# Antibody Fv variants against MSMEG_5790

The target is the uncharacterized protein MSMEG_5790/MSMEI_5637 from Mycolicibacterium smegmatis.

Target sequence: MPAGVDLEKETVITGRVVDGSGQAVGGAFVRLLDGSDEFTAEVVASATGDFRFFAAPGTWTVRALSSAGNGNVTVAPTGAGIHEVDVKVA

Starting Fv, with the heavy chain (HC) and light chain (LC) each numbered sequentially: VH: QVQLVQSGAEVKKPGASVKVSCKASGYTFTKHSIHWVRQAPGQGLEWMGYIKIKDGETKYNEKFKGKATMTSDTSASTAYMELSSLRSDDTAVYYCARLKKYTEYLLYWGQGTTVTVSS VL: DIVMTQSPSTLSASVGDRVTITCKASQSVSYLLAWYQQKPGKAPKLLISDASRLESGVPSRFSGSGSGTEFTLTISSLQPDDFATYFCQQNYDYPITFGQGTKLEIK

Backbone model:
């Protein structure tokens, strides 16, 4: 759990970017699209493929783009806390 | 199948306004944005902005702020773009478009509406 | 605004030729680059997303490559249906911007 995160107030979307073999893909561009697919935020995944967004409850799409390919996944937090989702690129 | 059908061609005098419509079918209208793109004669494409249908939130290319107003009517599954204080350099084809689901790319396009502004 | 510059502006070629169109961004746009085909009087048609991902129904003679600031669209063997204008488009950041277009003409 990241330090300084208030899980009673904050909605956190987190996970890892992985390839088709399940190996972590570091340095991927990870973009957060809202429920209308409009761009909201971008982070770069860590060397171990980890990413994190702070986002309001609702429907989101997490897109990953890398030299190993691209992928996306939807996640729909209903409230505060950790919402974990991995993104597979191919 | 997703379809965007636009209103017909318009001829206007300078100083007038025009309202272009974009009727959507084949998907849940309120779950998506409608984008507007213009193309002046013999020119490239310029993104004008979007409207999110669910809540009416708009984002405008700064170039078109004050010129374009984007609205929608959810009961008619129709988006609108109004151009005010028309000038001859507003002559263009105006397209509505929608993103491919789960991506940021414009996949579905209306047929375009030609607006001609001449004295 | 991110400026997208295409080259060449006009390209003359024959059926069967291999052609390459380039698109340069004024700053990195990651992989967030699309290619569109447009024929006279028609709306643009999405060919390629994410720099290299071919859209459904697009012939495999079309391919895209690049990341960051430089991108290419290649048609490996031109067909009569391919004579059109081609645009690149970045959607990395707002405002979304297009290249000025490359008109591919029959020689």
């Amino acid at each position: 759990m990241p330090a300084g995160v208030d899980l009673e107030k904050e909605t956190v979307i987190t996970g890892r970017v992985v390839d088709g073999s399940g190996q972590a893909v570091g340095g991927a561009f990870v973009r957060l699209l809202d429920g209308s697919d409009e761009f909201t935020a971008e982070v770069v995944a860590s060397a171990t493929g980890d990413f994190r967004f702070f986002a309001a409850p609702g429907t989101w799409t997490v897109r990953a783009l890398s030299s190993a390919g691209n992928g996306n996944v939807t996640v729909a937090p209903t409230g505060a806390g950790i919402h974990e989702v991995d993104v597979k690129v191919a | 199948q997703v379809q965007l059908v636009q209103s017909g061609a318009e001829v206007k005098k300078p100083g007038a306004s025009v309202k272009v419509s974009c009727k959507a079918s084949g998907y849940t209208f309120t779950k998506h944005s409608i984008h507007w793109v213009r193309q002046a004669p013999g020119q490239g494409l310029e993104w004008m902005g979007y409207i999110k249908i669910k809540d009416g939130e708009t984002k405008y290319n700064e170039k078109f702020k004050g010129k374009a107003t984007m609205t929608s009517d959810t009961s008619a599954s129709t988006a609108y773009m109004e151009l005010s204080s028309l000038r001859s350099d507003d002559t263009a084809v105006y397209y509505c478009a929608r993103l491919k689901k789960y991506t940021e790319y414009l996949l579905y396009w209306g047929q375009g509406t030609t607006v001609t502004v001449s004295s | 605004d991110i400026v997208m510059t295409q080259s060449p502006s006009t390209l003359s070629a024959s059926v069967g030729d291999r052609v390459t169109i380039t698109c340069k961004a004024s700053q990195s746009v990651s992989y967030l680059l699309a290619w569109y085909q447009q024929k006279p009087g028609k709306a643009p048609k999405l060919l390629i997303s994410d720099a290299s991902r071919l859209e459904s129904g697009v012939p495999s003679r079309f391919s895209g490559s690049g990341s960051g600031t430089e991108f290419t669209l290649t048609i490996s063997s031109l067909q009569p249906d391919d004579f059109a204008t081609y645009f690149c488009q970045q959607n990395y950041d707002y405002p979304i911007t297009f290249g000025q277009g490359t008109k591919l003409e029959i020689k």

All structures and outcomes here are computed rather than measured, so real binding may differ.

## 1. HC Y102G

Is the HC Y102G candidate predicted to be a stronger binder than the starting design?

Result: No, about equivalent. In CDR-H3, Y102 rests against target T61 and hydrogen-bonds through its backbone to target D37. Glycine gives up the packing but keeps the bond, which needs no side chain. LC Y31 also loses touch with target F29. The ring at HC 102 appears to add little, and the starting design remains the current lead.

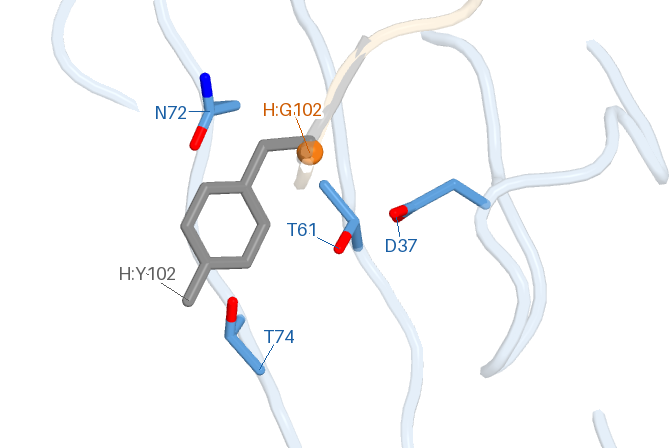
HC Y102G, with the old side chain in gray, the new residue in orange and target D37, T61, N72 and T74 in blue. These views use one predicted model apiece and draw its polar contacts as dashes; only those that persist from model to model count as bonds in the text.

## 2. HC Y102G + LC Y31F

With HC Y102G + LC Y31F, is the binder expected to become less sticky toward the target?

Result: Yes, less sticky. HC G102 again keeps the backbone bond to target D37. In CDR-L1, Y31 lies against target F29, L65 and S66 and hydrogen-bonds to the backbone of target S67. Phenylalanine touches target L65, S66 and S67 but has no hydroxyl to make that bond. Elsewhere, LC Y92 loses its hydrogen bond to target E42, while new packing forms at target R63 and N70.

Since HC Y102G alone changes little, the missing LC hydroxyl is the likelier cause. Neither edit is kept.

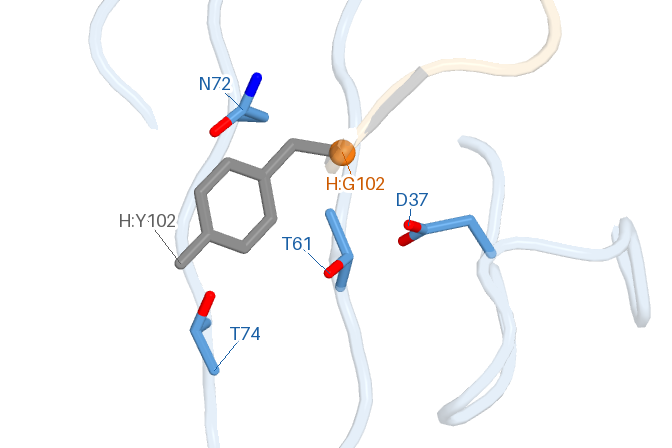
HC Y102G with target D37, T61, N72 and T74.

## 3. LC S30K + LC R53T

Does LC S30K + LC R53T reduce the binder's predicted affinity?

Result: No, it raises it. In CDR-L1, S30 touches only target F29. The longer, positive lysine keeps that contact and reaches target E42 to form a salt bridge, while LC Y92 lets go of E42. In CDR-L2, T53 preserves the arginine's hydrogen bond to target N70 but drops the one to the backbone of target A90. LC Y94 also loses its bond to target E38.

The new charge pair is a plausible source of the gain, though this candidate cannot separate the edits. Both enter the current lead.

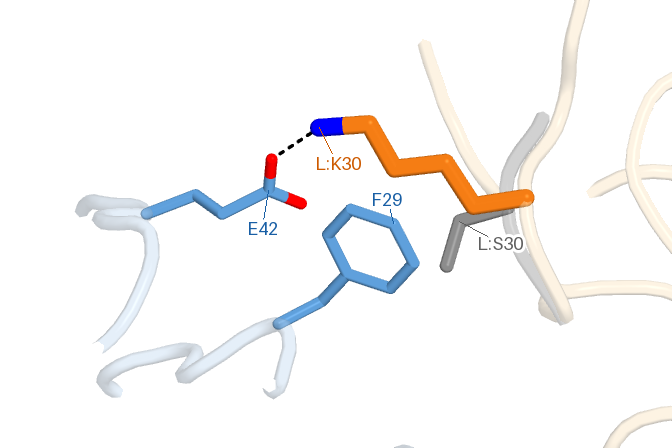
LC S30K with target F29 and E42.

## 4. HC K31T

Is the HC K31T candidate modelled as a stronger binder than the current lead?

Result: No, roughly equivalent. Lysine and threonine alike only graze target G35 and S36 from this CDR-H1 position. Neighbouring HC H32 gains packing and a hydrogen bond with target D37, and HC K52 loses contact with target S36. The position seems too peripheral to matter much, and HC K31 stays.

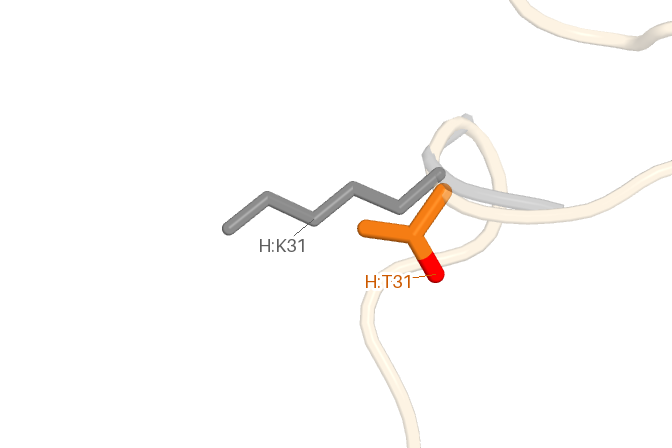
HC K31T, with no target residue near enough to be drawn.

## 5. HC K101Y

With HC K101Y, is the binder predicted to hold the target less tightly?

Result: Yes, less tightly. At this CDR-H3 position, either residue makes only glancing contact with target D37. The visible losses lie elsewhere: HC Y102 comes away from target T61, and HC K52 from target S36. Each loss is tolerated in an earlier candidate, so the contacts explain little. Lysine may offer longer-range attraction to the acidic target loop, or suit the shape of CDR-H3 better. The current lead keeps it.

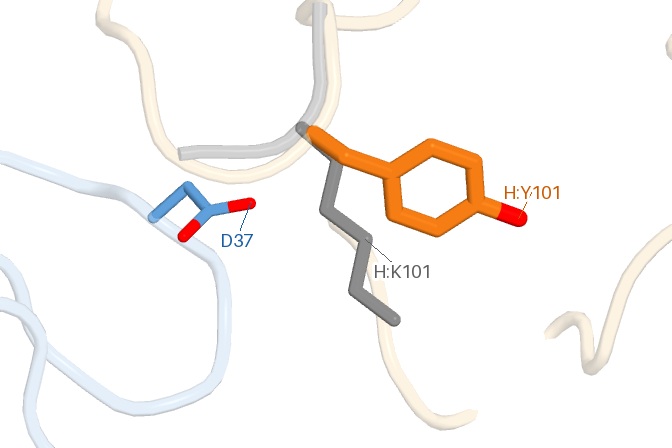
HC K101Y beside target D37.

## 6. HC K100E + HC Y102G

Does HC K100E + HC Y102G lower the computed affinity?

Result: No, it leaves it about as is. HC K100 is only at the fringe of target D37, as is the glutamate replacing it, which may be why the charge reversal is tolerated. HC G102 retains the backbone bond to D37 and gives up target T61. HC E104 gains packing against target R63, while HC K52 leaves target S36. Neither edit is carried forward.

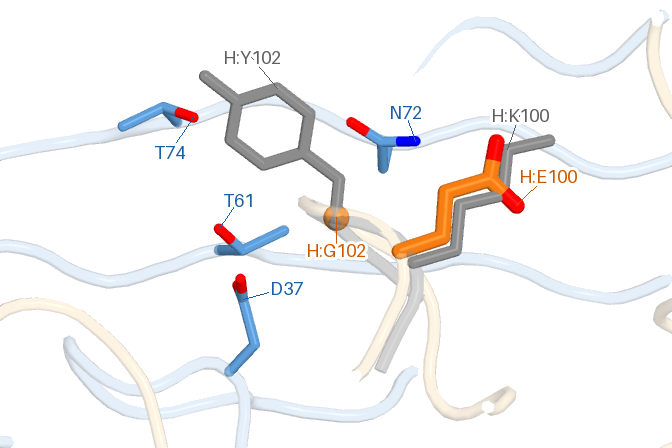
HC K100E + HC Y102G with target D37, T61, N72 and T74.

## 7. LC I96R

Is the LC I96R candidate expected to bind more strongly than the current lead?

Result: Yes, more strongly. In CDR-L3, I96 has no consistent contact with the target. Arginine brings a positive charge close to target R31, which would ordinarily be unfavorable, and HC E104 loses some packing against that same residue. These contacts do not explain the improvement. LC R96 joins the current lead.

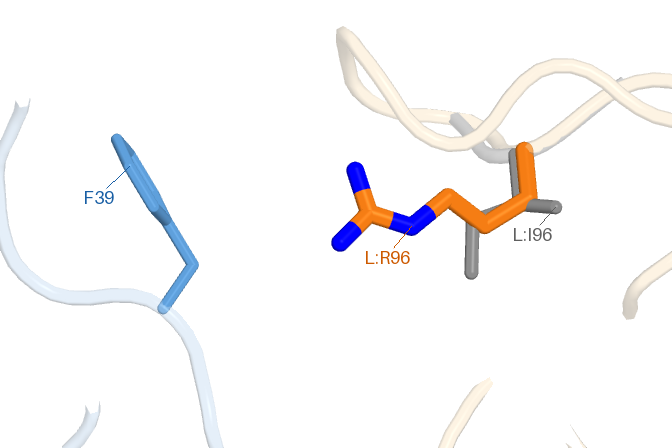
LC I96R with target F39.

## 8. LC N91T

With LC N91T, does the modelled binder become less sticky toward the target?

Result: No, it becomes slightly stickier. This CDR-L3 residue hydrogen-bonds to target R31 through its own backbone both before and after the edit. The branched threonine might steady the loop, but the contacts show no change to account for the small gain. LC T91 is carried forward.

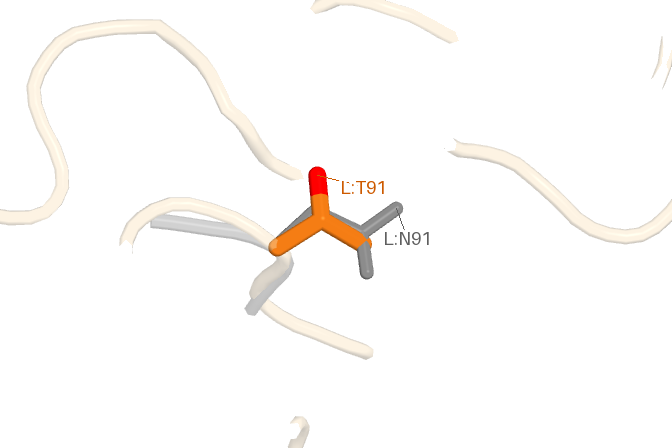
LC N91T, with no target residue close enough to appear.

## 9. HC E104D + LC Y31Q

Does HC E104D + LC Y31Q reduce the predicted affinity?

Result: Yes, it reduces it greatly. From CDR-H3, E104 forms salt bridges with target R31 and R63 and leans on target L33. Aspartate has the same charge but is a carbon shorter, and it holds only R31. LC Q31 keeps contact with target L65 but loses the tyrosine's hold on target F29, S66 and S67. LC K30 also parts from target E42, although LC L32 and Y92 now touch target F29.

Shorter reach and the missing aromatic ring may both contribute, but their shares cannot be separated. The current lead is unchanged.

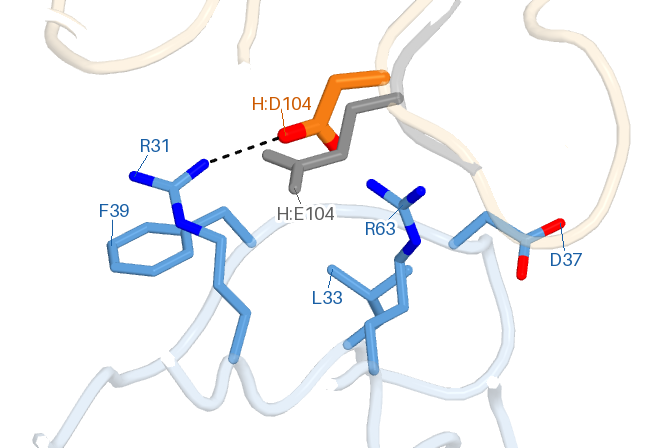
HC E104D with target R31, L33, D37, F39 and R63.

## 10. HC Y102N

Is the HC Y102N candidate a stronger predicted binder than the current lead?

Result: No, about equivalent. In the current lead, the backbone of HC Y102 bonds to target D37 and R63, and the residue packs against target T61 and N72. Asparagine keeps the backbone bonds and the T61 packing, loses N72 and adds a hydrogen bond to T61. LC Y94 regains its bond to target E38. The added polar contacts may merely replace bonds to water, and the edit is set aside.

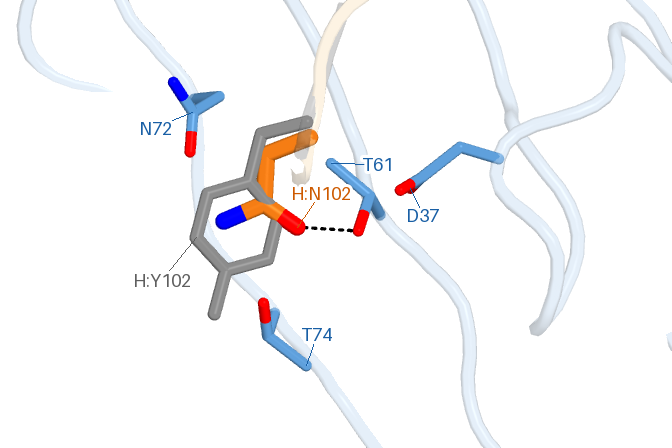
HC Y102N with target D37, T61, N72 and T74.

## 11. LC K30S

With LC K30S, is the binder's grip on the target expected to loosen?

Result: Yes, slightly. Restoring serine keeps the contact with target F29 but removes the salt bridge and packing with target E42. LC Y92 takes up E42 again and LC Y94 bonds to target E38, which may cushion the loss. Also gone are the HC E104 salt bridge to target R63, the LC Y31 contact with target F29 and the LC T53 bond to target N70.

This single edit supports a modest advantage for lysine, which stays in the current lead.

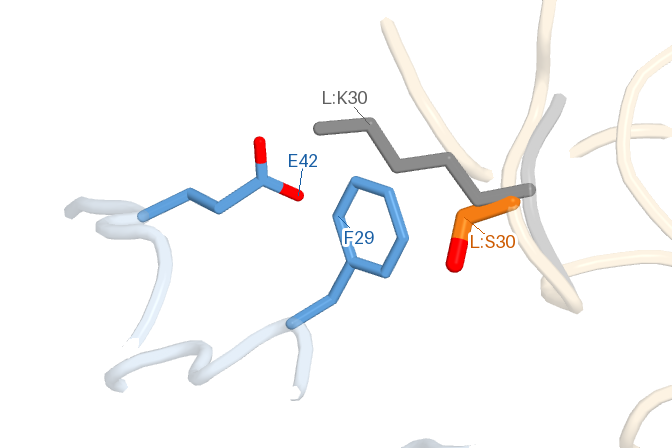
LC K30S with target F29 and E42.

## 12. LC K30L

Does LC K30L reduce the binder's modelled affinity?

Result: Yes, by a large margin. Leucine still touches target F29 but cannot pair with target E42. HC E104 loses its salt bridge to target R63, and HC Y102 its backbone bond to the same arginine.

Serine also lacks the E42 salt bridge and costs far less, so missing charge cannot be the whole reason. With leucine, LC Y92 meets target F29 and does not return to E42, suggesting that a bulky nonpolar group leaves this acid poorly partnered. The edit is dropped.

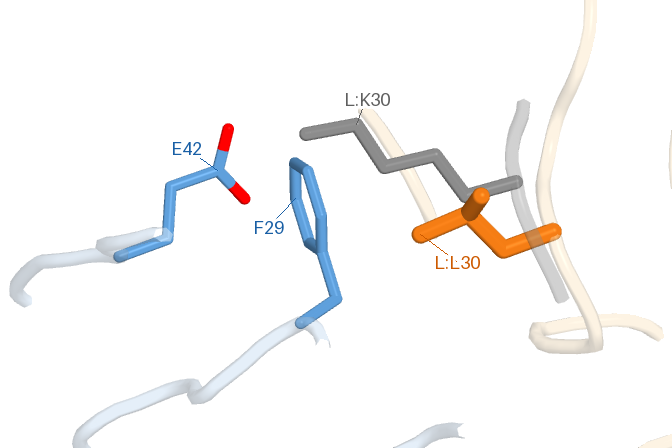
LC K30L with target F29 and E42.

## 13. HC Y102Q

Is the HC Y102Q candidate computed to bind more strongly than the current lead?

Result: No, about equally. Glutamine preserves the backbone bonds to target D37 and R63 and the packing against target T61 and N72, and it adds a hydrogen bond to target T74. LC Y94 bonds to target E38, while HC E104 loses its salt bridge to target R63. As with glycine and asparagine, the backbone seems to be what counts here. HC Y102 stays.

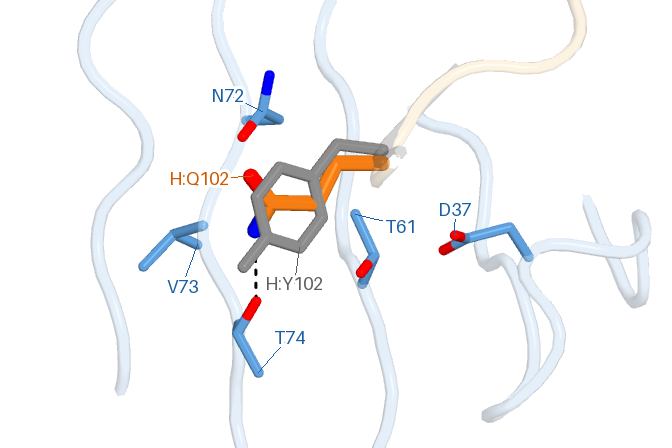
HC Y102Q with target D37, T61, N72, V73 and T74.

## 14. HC K52H + LC D50Y

With HC K52H + LC D50Y, is the binder predicted to become less sticky?

Result: Yes, far less sticky. In CDR-H2, K52 forms a salt bridge with target D34 and lies against target S36 and E38. In CDR-L2, D50 pairs with target R63, touches target L65 and hydrogen-bonds to target N70. The edited Fv cannot be placed reliably on the target, so its contacts are unknown.

Histidine is shorter than lysine and mostly neutral, and tyrosine replaces a small acid with a bulky ring. Lost charge pairing is a reasonable inference, but neither edit can be singled out, and neither is kept.

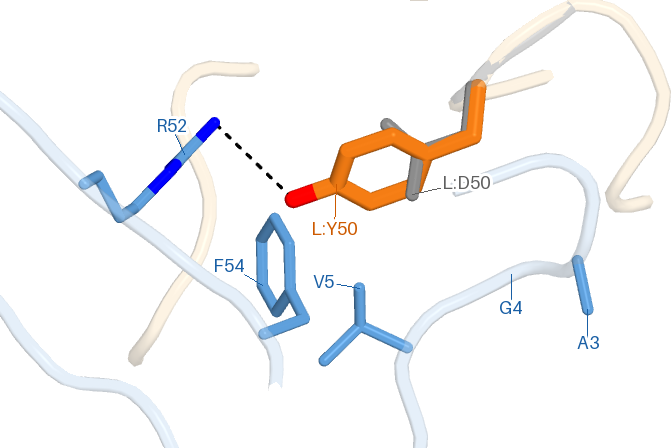
LC D50Y, with the old binder laid onto the new pose and target A3, G4, V5, R52 and F54 drawn.

## The overall best design

The best design carries LC S30K + LC R53T + LC N91T + LC I96R with an unchanged HC. It is predicted to bind far better than the start, and its interface is modelled with confidence.

Final sequence: VH: QVQLVQSGAEVKKPGASVKVSCKASGYTFTKHSIHWVRQAPGQGLEWMGYIKIKDGETKYNEKFKGKATMTSDTSASTAYMELSSLRSDDTAVYYCARLKKYTEYLLYWGQGTTVTVSS VL: DIVMTQSPSTLSASVGDRVTITCKASQSVKYLLAWYQQKPGKAPKLLISDASTLESGVPSRFSGSGSGTEFTLTISSLQPDDFATYFCQQTYDYPRTFGQGTKLEIK

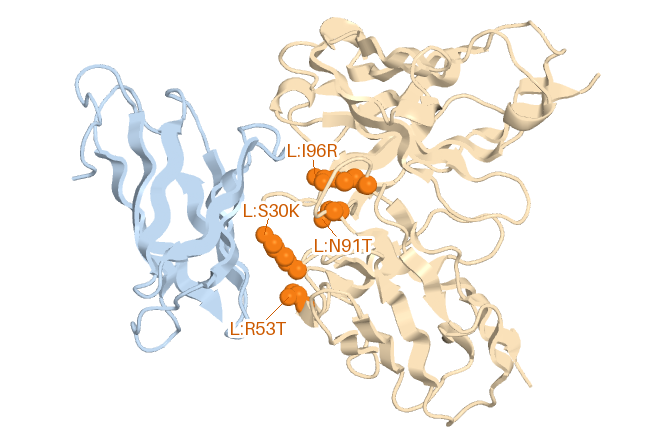
The whole final complex, with the target in pale blue, the binder in pale orange and the side chains that differ from the start as orange spheres.

## What this target wants from a binder

The predictions favor complementary charges with enough reach: lysine at LC 30 for target E42, lysine at HC 52 for target D34, glutamate at HC 104 for target R31 and R63, and aspartate at LC 50 for target R63. Of these positions, only LC 30 is tested alone. They also appear to favor tyrosine at LC 31, whose ring covers target F29 and L65 while its hydroxyl reaches the backbone of target S67.

HC S33, H35 and Y50 surround target E38, HC L99 meets target D37, and LC L32 lies on target R31 and L65, though none is varied. HC 102, LC 91 and LC 92 supply backbone bonds. HC 102 accepts several side chains, and LC 91 slightly prefers threonine to asparagine. Threonine at LC 53 suffices to bond with target N70. Arginine at LC 96 and lysine at HC 101 are favored for reasons the contacts leave unclear.

The predictions argue against leucine at LC 30, tyrosine at HC 101, and combinations that replace LC Y31, shorten HC E104 or remove the charges at HC 52 and LC 50. Extra side-chain hydrogen bonds at HC 102 bring no expected gain in binding.